Side-chain swaps in a minibinder against a bAvd-like domain-containing protein

The target is the bAvd-like domain-containing protein from Candidatus Doudnabacteria.

Target sequence: MPITTPPQRNFETLNLPALQKLSSGFKLWNNYLPRIPRLIRYSLGEKISSLFIDILELLLIAGYSDKQNKLPILQKASIKLDLLKYFLQTAFELKAIDNNKLAALAVPLADVGRQLGGWLRDLAKQTPPN

Starting binder sequence: MRRLYILLDFIADIIIAVKEVRRTGDLEGVVREYARAAREYYSAEDAARIAEMLRRQGDEEFARNVEKLLTGSEEEALGAMRELIRRLASL

A model of the two together, with the target as the first chain:
């Protein structure tokens, strides 16, 4: 009688590391946000916060979805990650965050981007385009 | 789309190199591999854009190392990659 079940590795398990990394990035962003100039904070800053939350939500929804439904959800998350990166660089260009803050945020976002890219490639092989 | 946030992508690429040095303990191997990859990936125009953004922030040293890495001689590029790894490892 087998006593142990092998660890269940599925798309939901891979989603958890990306969720953890993106959550860490969002917490860093929230540490920076109160020190951003007010005019930028309530426009660009709020947009950046919204994008973080949107991506977190999409990753969570993908974790509860079957493989056919995961692909379009993760494609949308990837697009929002591109937007998030663009607006973070804009915040840097406006001097709302400095080099060190941009770099600290880049760490978790690079990890999320690599994980999303891998999942999109794997899902594309398993769900060929029509 | 990655050219729209080229400084962030460049910084992320160097941070990936920092992580690889920490994982392997092989600074010179990482420097050589990642400097070559960066020079193949980023153009002279990309280098000018990144350097200008850094100079507007007052970071002349970072900007010079980006230029050396991406448009300098091969020896300058290896030296610059070492310095960028060292700088970003402190983060």
């Amino acid at each position: 009688m087998p006593i142990t079940t092998p660890p269940q590795r599925n798309f939901e398990t891979l989603n958890l590391p990306a969720l953890q990394k993106l959550s860490s990035g969002f917490k860093l962003w929230n540490n920076y946000l109160p020190r951003i100039p007010r005019l930028i904070r309530y426009s660009l800053g709020e947009k950046i916060s919204s994008l973080f939350i949107d991506i977190l939500e999409l990753l969570l929804i993908a974790g509860y979805s079957d493989k056919q439904n995961k692909l379009p959800i993760l494609q949308k998350a990837s697009i929002k990650l591109d937007l998030l990166k663009y607006f973070l660089q804009t915040a840097f260009e406006l001097k709302a965050i400095d080099n060190n803050k941009l770099a600290a945020l880049a760490v978790p976002l690079a990890d999320v981007g690599r994980q999303l890219g891998g999942w999109l490639r794997d899902l594309a092989k398993q769900t060929p385009p029509n | 789309m990655r050219r729209l946030y080229i400084l962030l992508d460049f910084i992320a690429d160097i941070i990936i190199a920092v992580k690889e040095v920490r994982r392997t303990g092989d600074l010179e191997g990482v420097v050589r591999e990642y400097a070559r990859a960066a020079r193949e990936y980023y153009s002279a125009e990309d280098a000018a854009r990144i350097a200008e953004m850094l100079r507007r922030q007052g970071d002349e040293e970072f900007a010079r190392n980006v230029e050396k890495l991406l448009t300098g001689s091969e020896e300058e590029a290896l030296g610059a990659m070492r310095e960028l790894i060292r700088r970003l490892a402190s983060l």

Every structure and outcome described here reflects how a computational model sees the interface, and none comes from an experiment.

1. The first round applies L4E to the starting design, the initial template, and the predicted effect is neutral. In the binder's opening loop, Glu4 lies against target Tyr86 and makes a backbone hydrogen bond to target Gln89, just as Leu4 does. Neither interaction seems to need leucine in particular. The template is unchanged.

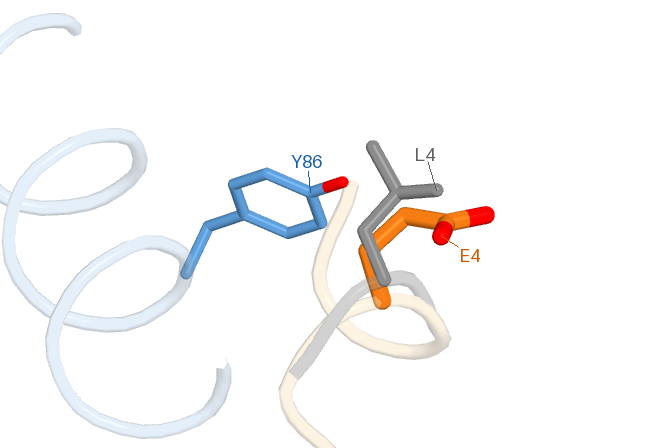
L4E beside target Tyr86, with the old side chain in gray, the new one in orange and the target in blue. Throughout, dashed lines are the polar contacts of just the one model drawn; the text follows the consensus of the predictions, so the two can differ.

2. The swap L8R is computed to be strongly unfavorable. Leu8, in binder helix 1, rests against target Lys85, Leu102 and Ala106, whereas the arginine variant cannot be placed reliably on the target. This largely nonpolar site probably cannot accommodate a buried charge, and the swap is dropped.

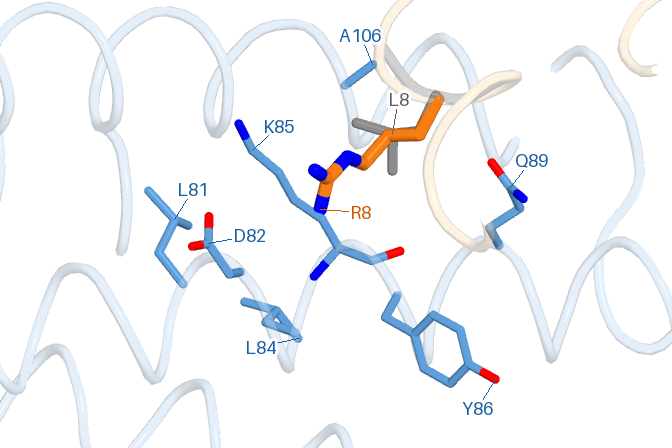
L8R overlaid on the template's pose, near target Lys85, Gln89 and Ala106.

3. For L4P, the predicted effect is positive. Pro4 keeps the contact with target Tyr86 and the backbone hydrogen bond to target Gln89, while binder Met1 leaves target Asp82. These contacts do not explain the gain, though a more compact residue may suit the loop. The variant becomes the template.

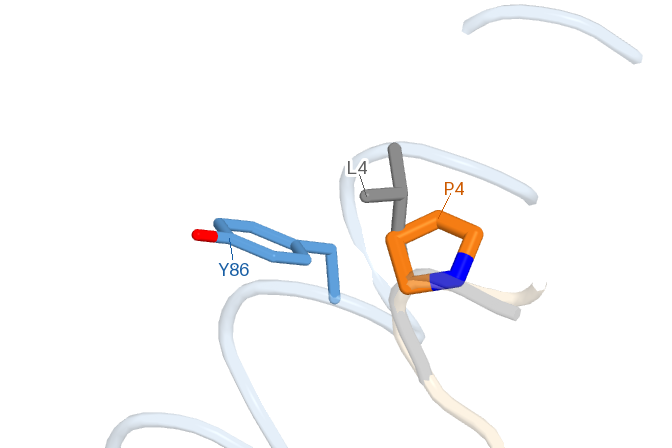
L4P next to target Tyr86.

4. Y5L has a strongly negative predicted effect. Binder Tyr5 reaches from the loop to hydrogen-bond with target Asp82 and lies against Asp82, Lys85, Tyr86 and Gln89. Leucine retains only Lys85 and Tyr86, and binder Ile6 loses its backbone hydrogen bond to target Gln89. The tyrosine's ring and hydroxyl appear to hold this segment in position, and Tyr5 stays.

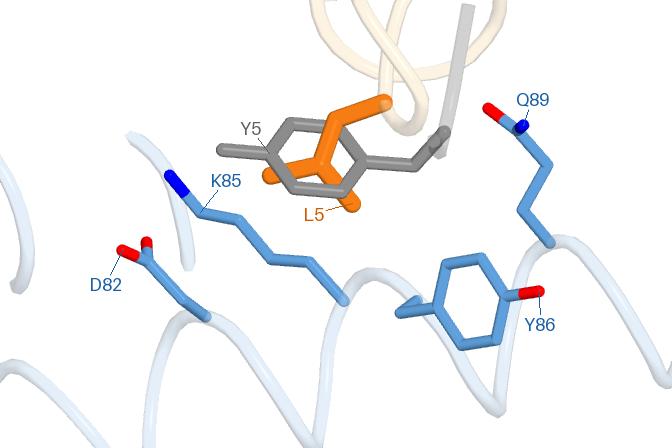
Y5L among target Asp82, Lys85, Tyr86 and Gln89.

5. The next swap, L8F, is computed to be favorable. Phe8 preserves the contacts with target Lys85, Leu102 and Ala106 and the backbone bond to Gln89, and in this model it touches target Leu109 in place of Leu88. Packing against target Gln89 also passes from binder Tyr5 to Leu7. The larger ring plausibly fills the nonpolar site more completely, and it is carried forward.

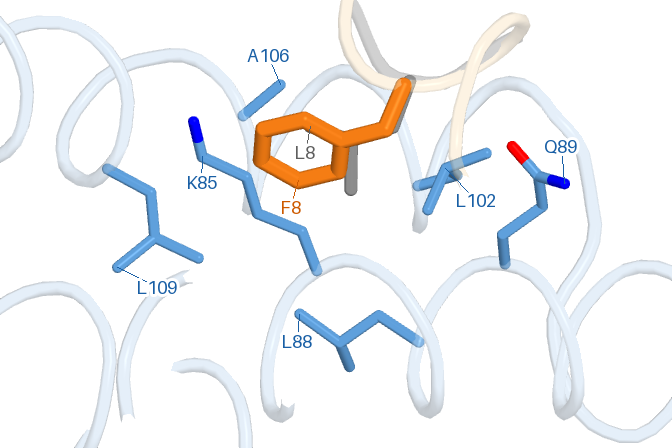
L8F with target Lys85, Leu88, Leu102, Ala106 and Leu109.

6. With I15M, further along binder helix 1, the predicted effect is positive. Ile15 touches target Ala106 and Val107, while Met15 lies across Ala103 and Val107; binder Phe62 also gains contact with target Asn99. A flexible, unbranched chain may fit better over these small side chains. Met15 joins the template.

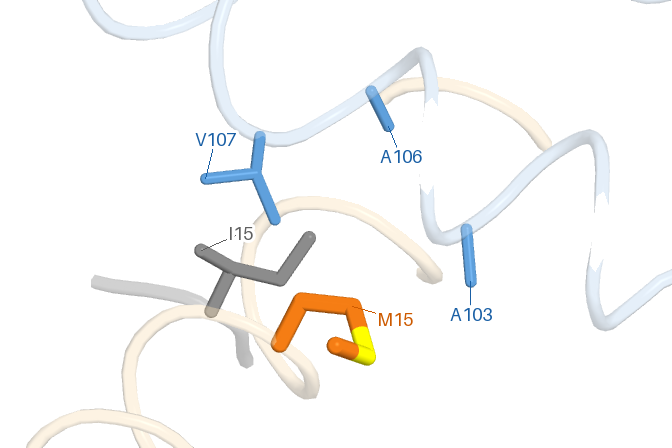
I15M facing target Ala103, Ala106 and Val107.

7. In binder helix 3, M53L is computed to be unfavorable. Met53 only grazes target Gln89 and Glu93, and leucine settles against Glu93 alone. A branched hydrocarbon may sit less comfortably beside this polar surface, although the change in contacts is small. Methionine is retained.

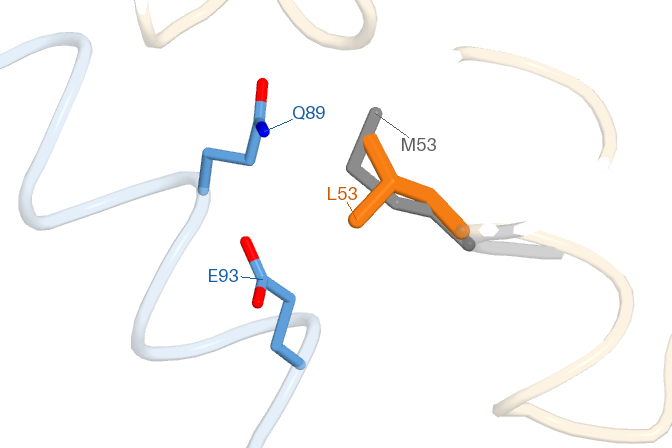
M53L near target Gln89 and Glu93.

8. The combination P4A/D9G/I16A leaves the prediction essentially unchanged. Ala4 still meets target Tyr86 but lacks the backbone bond to Gln89. In helix 1, binder Asp9 and Ile16 merely brush target Lys85 and Arg114, respectively, and their replacements make no lasting contact. Binder Lys19 also comes near the like-charged target Arg114. The swapped positions seem tolerant, though opposing effects could cancel, and the template stands.

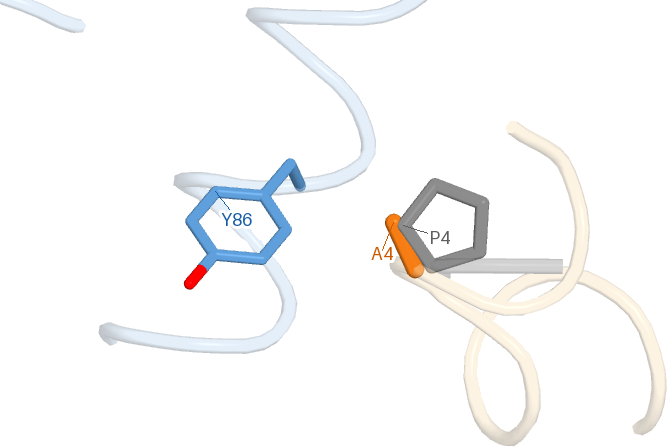
P4A beside target Tyr86.

9. For M53R, the predicted effect is strongly negative. Arg53 replaces methionine's light contacts with a salt bridge to target Glu93, and binder Gln57 gains a hydrogen bond to target Lys95. These additions do not account for the result. The bulky charged group may cost more to accommodate than the ion pair repays, and Met53 remains.

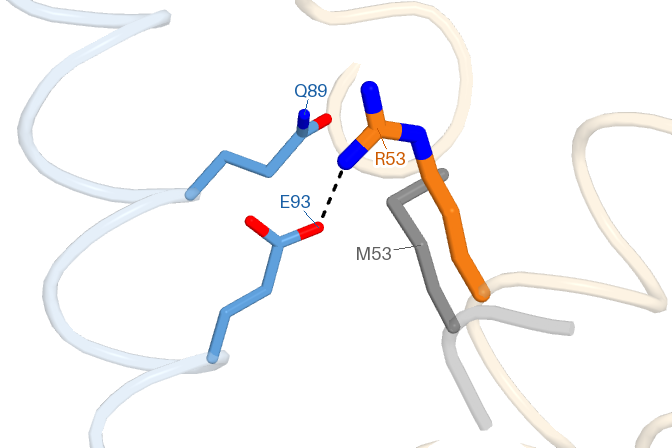
M53R alongside target Gln89 and Glu93.

10. M15L is computed to be highly unfavorable. Binder Leu15 touches the same target residues as Met15, Ala103 and Val107, so the contacts offer no explanation. Since both leucine and isoleucine fare worse than methionine, shape probably matters here beyond hydrophobicity. The template keeps Met15.

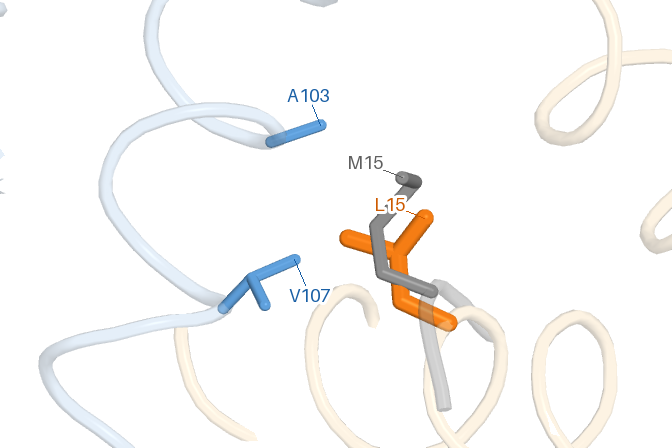
M15L opposite target Ala103 and Val107.

11. Together, Y5P/L7K/M15F have a large negative predicted effect, and no dependable binding arrangement emerges. The swaps remove the tyrosine bonded to target Asp82, put a charge where binder Leu7 meets target Gln89, Phe92 and Leu102, and replace the methionine over target Ala103 and Val107 with a rigid ring. Any of these could contribute, and none is kept.

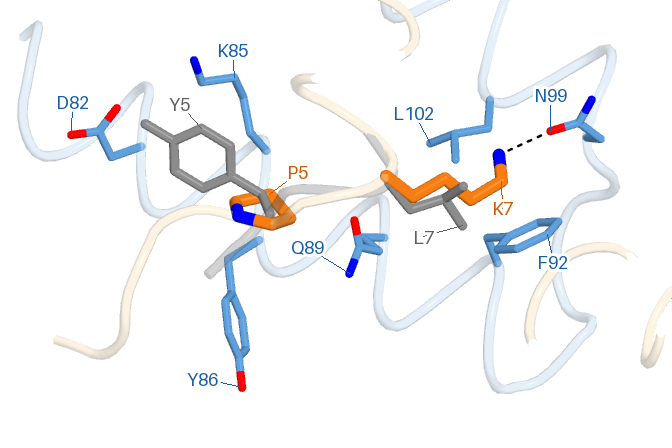
Y5P and L7K with target Asp82, Tyr86, Gln89, Phe92 and Leu102.

12. The round with P4L/F8R/L88N is computed to be strongly unfavorable, leaving the binder's placement uncertain. In the template, Pro4 touches target Tyr86, and Phe8 sits among target Lys85, Leu88, Leu102, Ala106 and Leu109. The binder's own Leu88, in helix 5, has no persistent target contact. Arg8 is the likeliest cause, since it has a similar effect alone in round 2. The set is discarded.

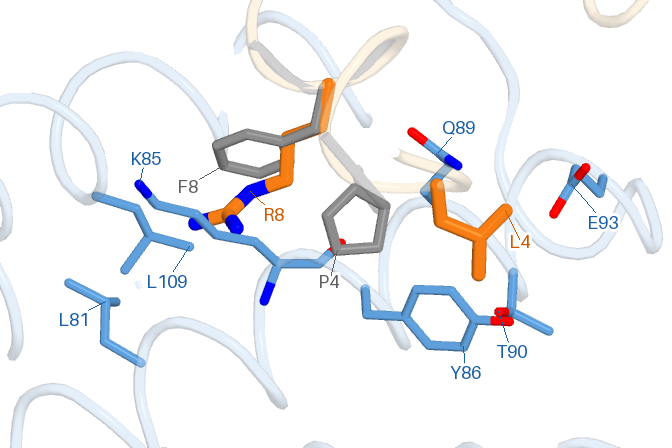
F8R and P4L overlaid on the template's pose, near target Lys85, Tyr86, Gln89 and Leu109.

13. With F8S/I11V/M15I, the predicted effect is strongly negative, and the complex cannot be modelled with confidence. Serine removes the ring at binder position 8, valine shortens the side chain facing target Leu102 and Ala103, and isoleucine reverses round 6. Together they probably erode the nonpolar face of helix 1, though their shares cannot be separated. The template is retained.

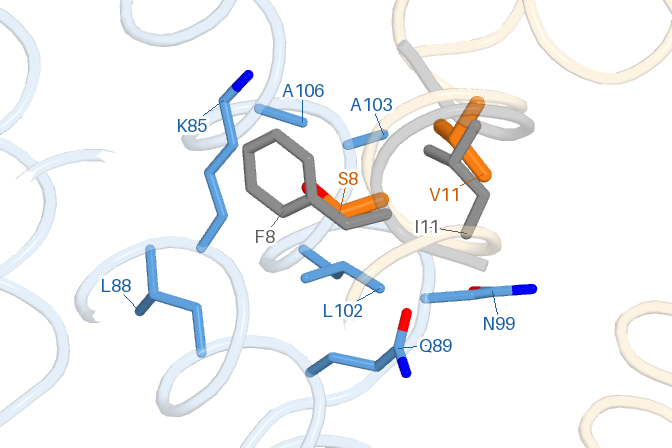
F8S and I11V among target Leu88, Leu102, Ala103 and Ala106.

14. I6V/K19R/L88F is computed to be favorable. Val6 keeps the backbone bond to target Gln89. Arg19 trades lysine's contact with target Val107 for a salt bridge to Asp111, while remaining near the like-charged target Lys21. Binder Phe88 reaches target Ala103, where leucine has no stable contact. No single swap can be credited, and all three enter the template.

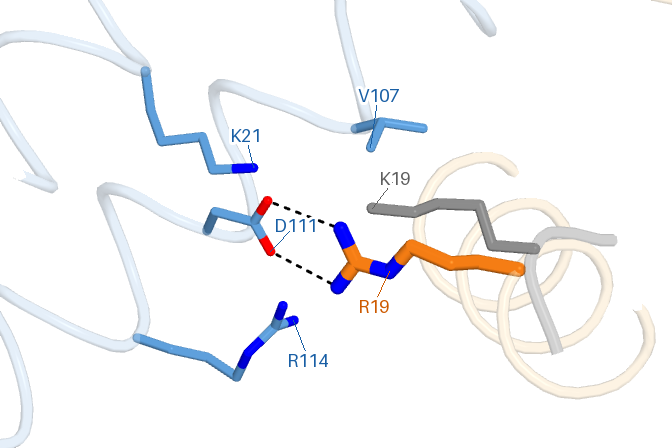
K19R with target Lys21, Val107, Asp111 and Arg114.

15. The predicted effect of Q57L is negative. Gln57, in binder helix 3, hydrogen-bonds to the backbone of target Phe92 and Glu93 and rests against Phe92 and Lys95. Leucine touches all of these but cannot form the bonds, and binder Met53 loses contact with target Gln89. Packing alone apparently cannot replace the amide, so Gln57 stays.

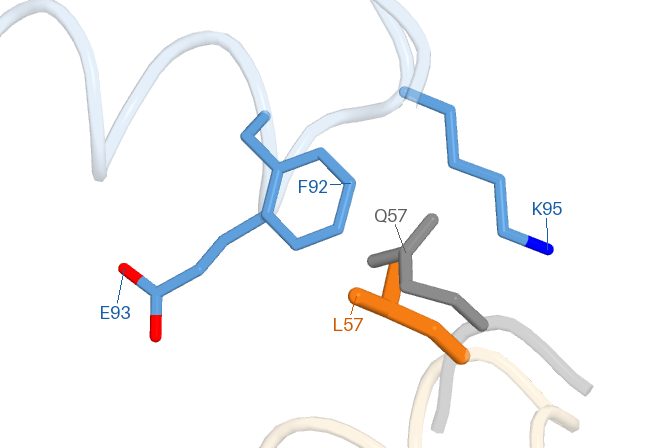
Q57L beside target Phe92, Glu93 and Lys95.

16. R19N is computed to be roughly neutral. Asn19 only skims target Val107, giving up both the salt bridge to target Asp111 and the proximity to target Lys21, and binder Ala12 loses contact with target Ala106. Lost attraction and relieved repulsion may balance, or the salt bridge may simply matter little. The template keeps Arg19.

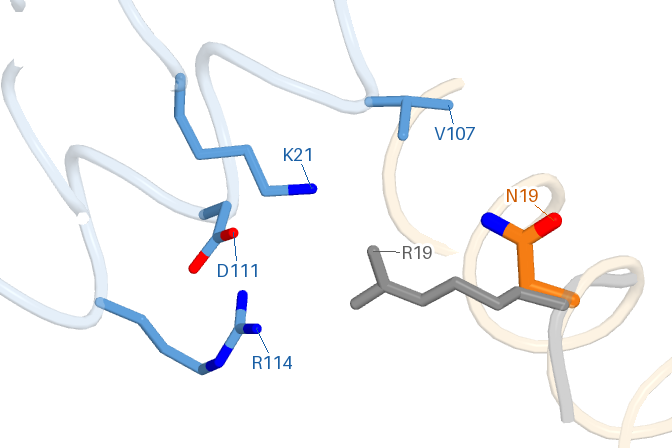
R19N near target Lys21, Val107, Asp111 and Arg114.

The best design overall comes from round 14. It carries L4P/I6V/L8F/I15M/K19R/L88F, has a confidently modelled interface and is computed to be far more favorable than the start.

Final binder sequence: MRRPYVLFDFIADIMIAVREVRRTGDLEGVVREYARAAREYYSAEDAARIAEMLRRQGDEEFARNVEKLLTGSEEEALGAMRELIRRFASL

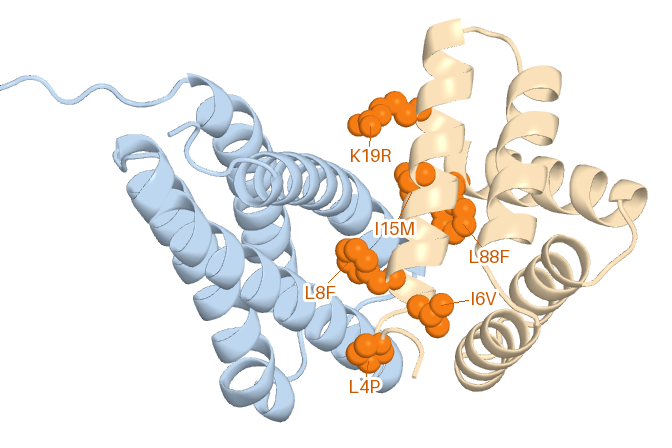
The whole final complex, with the target in pale blue, the binder in pale orange and side chains that differ from the start as orange spheres.

Against this target, the predictions favor a nonpolar helix face laid over target Leu102, Ala103, Ala106, Val107 and Leu109. Of the residues tried, phenylalanine does best at binder position 8 and unbranched methionine at 15, with Leu7 and Ile11 completing that face. Polar anchors surround it: binder Tyr5 bonds to target Asp82, the backbone around the start of helix 1 engages target Gln89, and binder Gln57 bonds to the target backbone at Phe92 and Glu93. Methionine is preferred at binder position 53, and proline over leucine at 4, while positions 9, 16 and 19 appear more permissive.

The predictions disfavor arginine at binder positions 8 and 53, branched replacements for Met15 or Met53, and leucine in place of Tyr5 or Gln57. They also give little reason to count an added salt bridge as a gain in itself.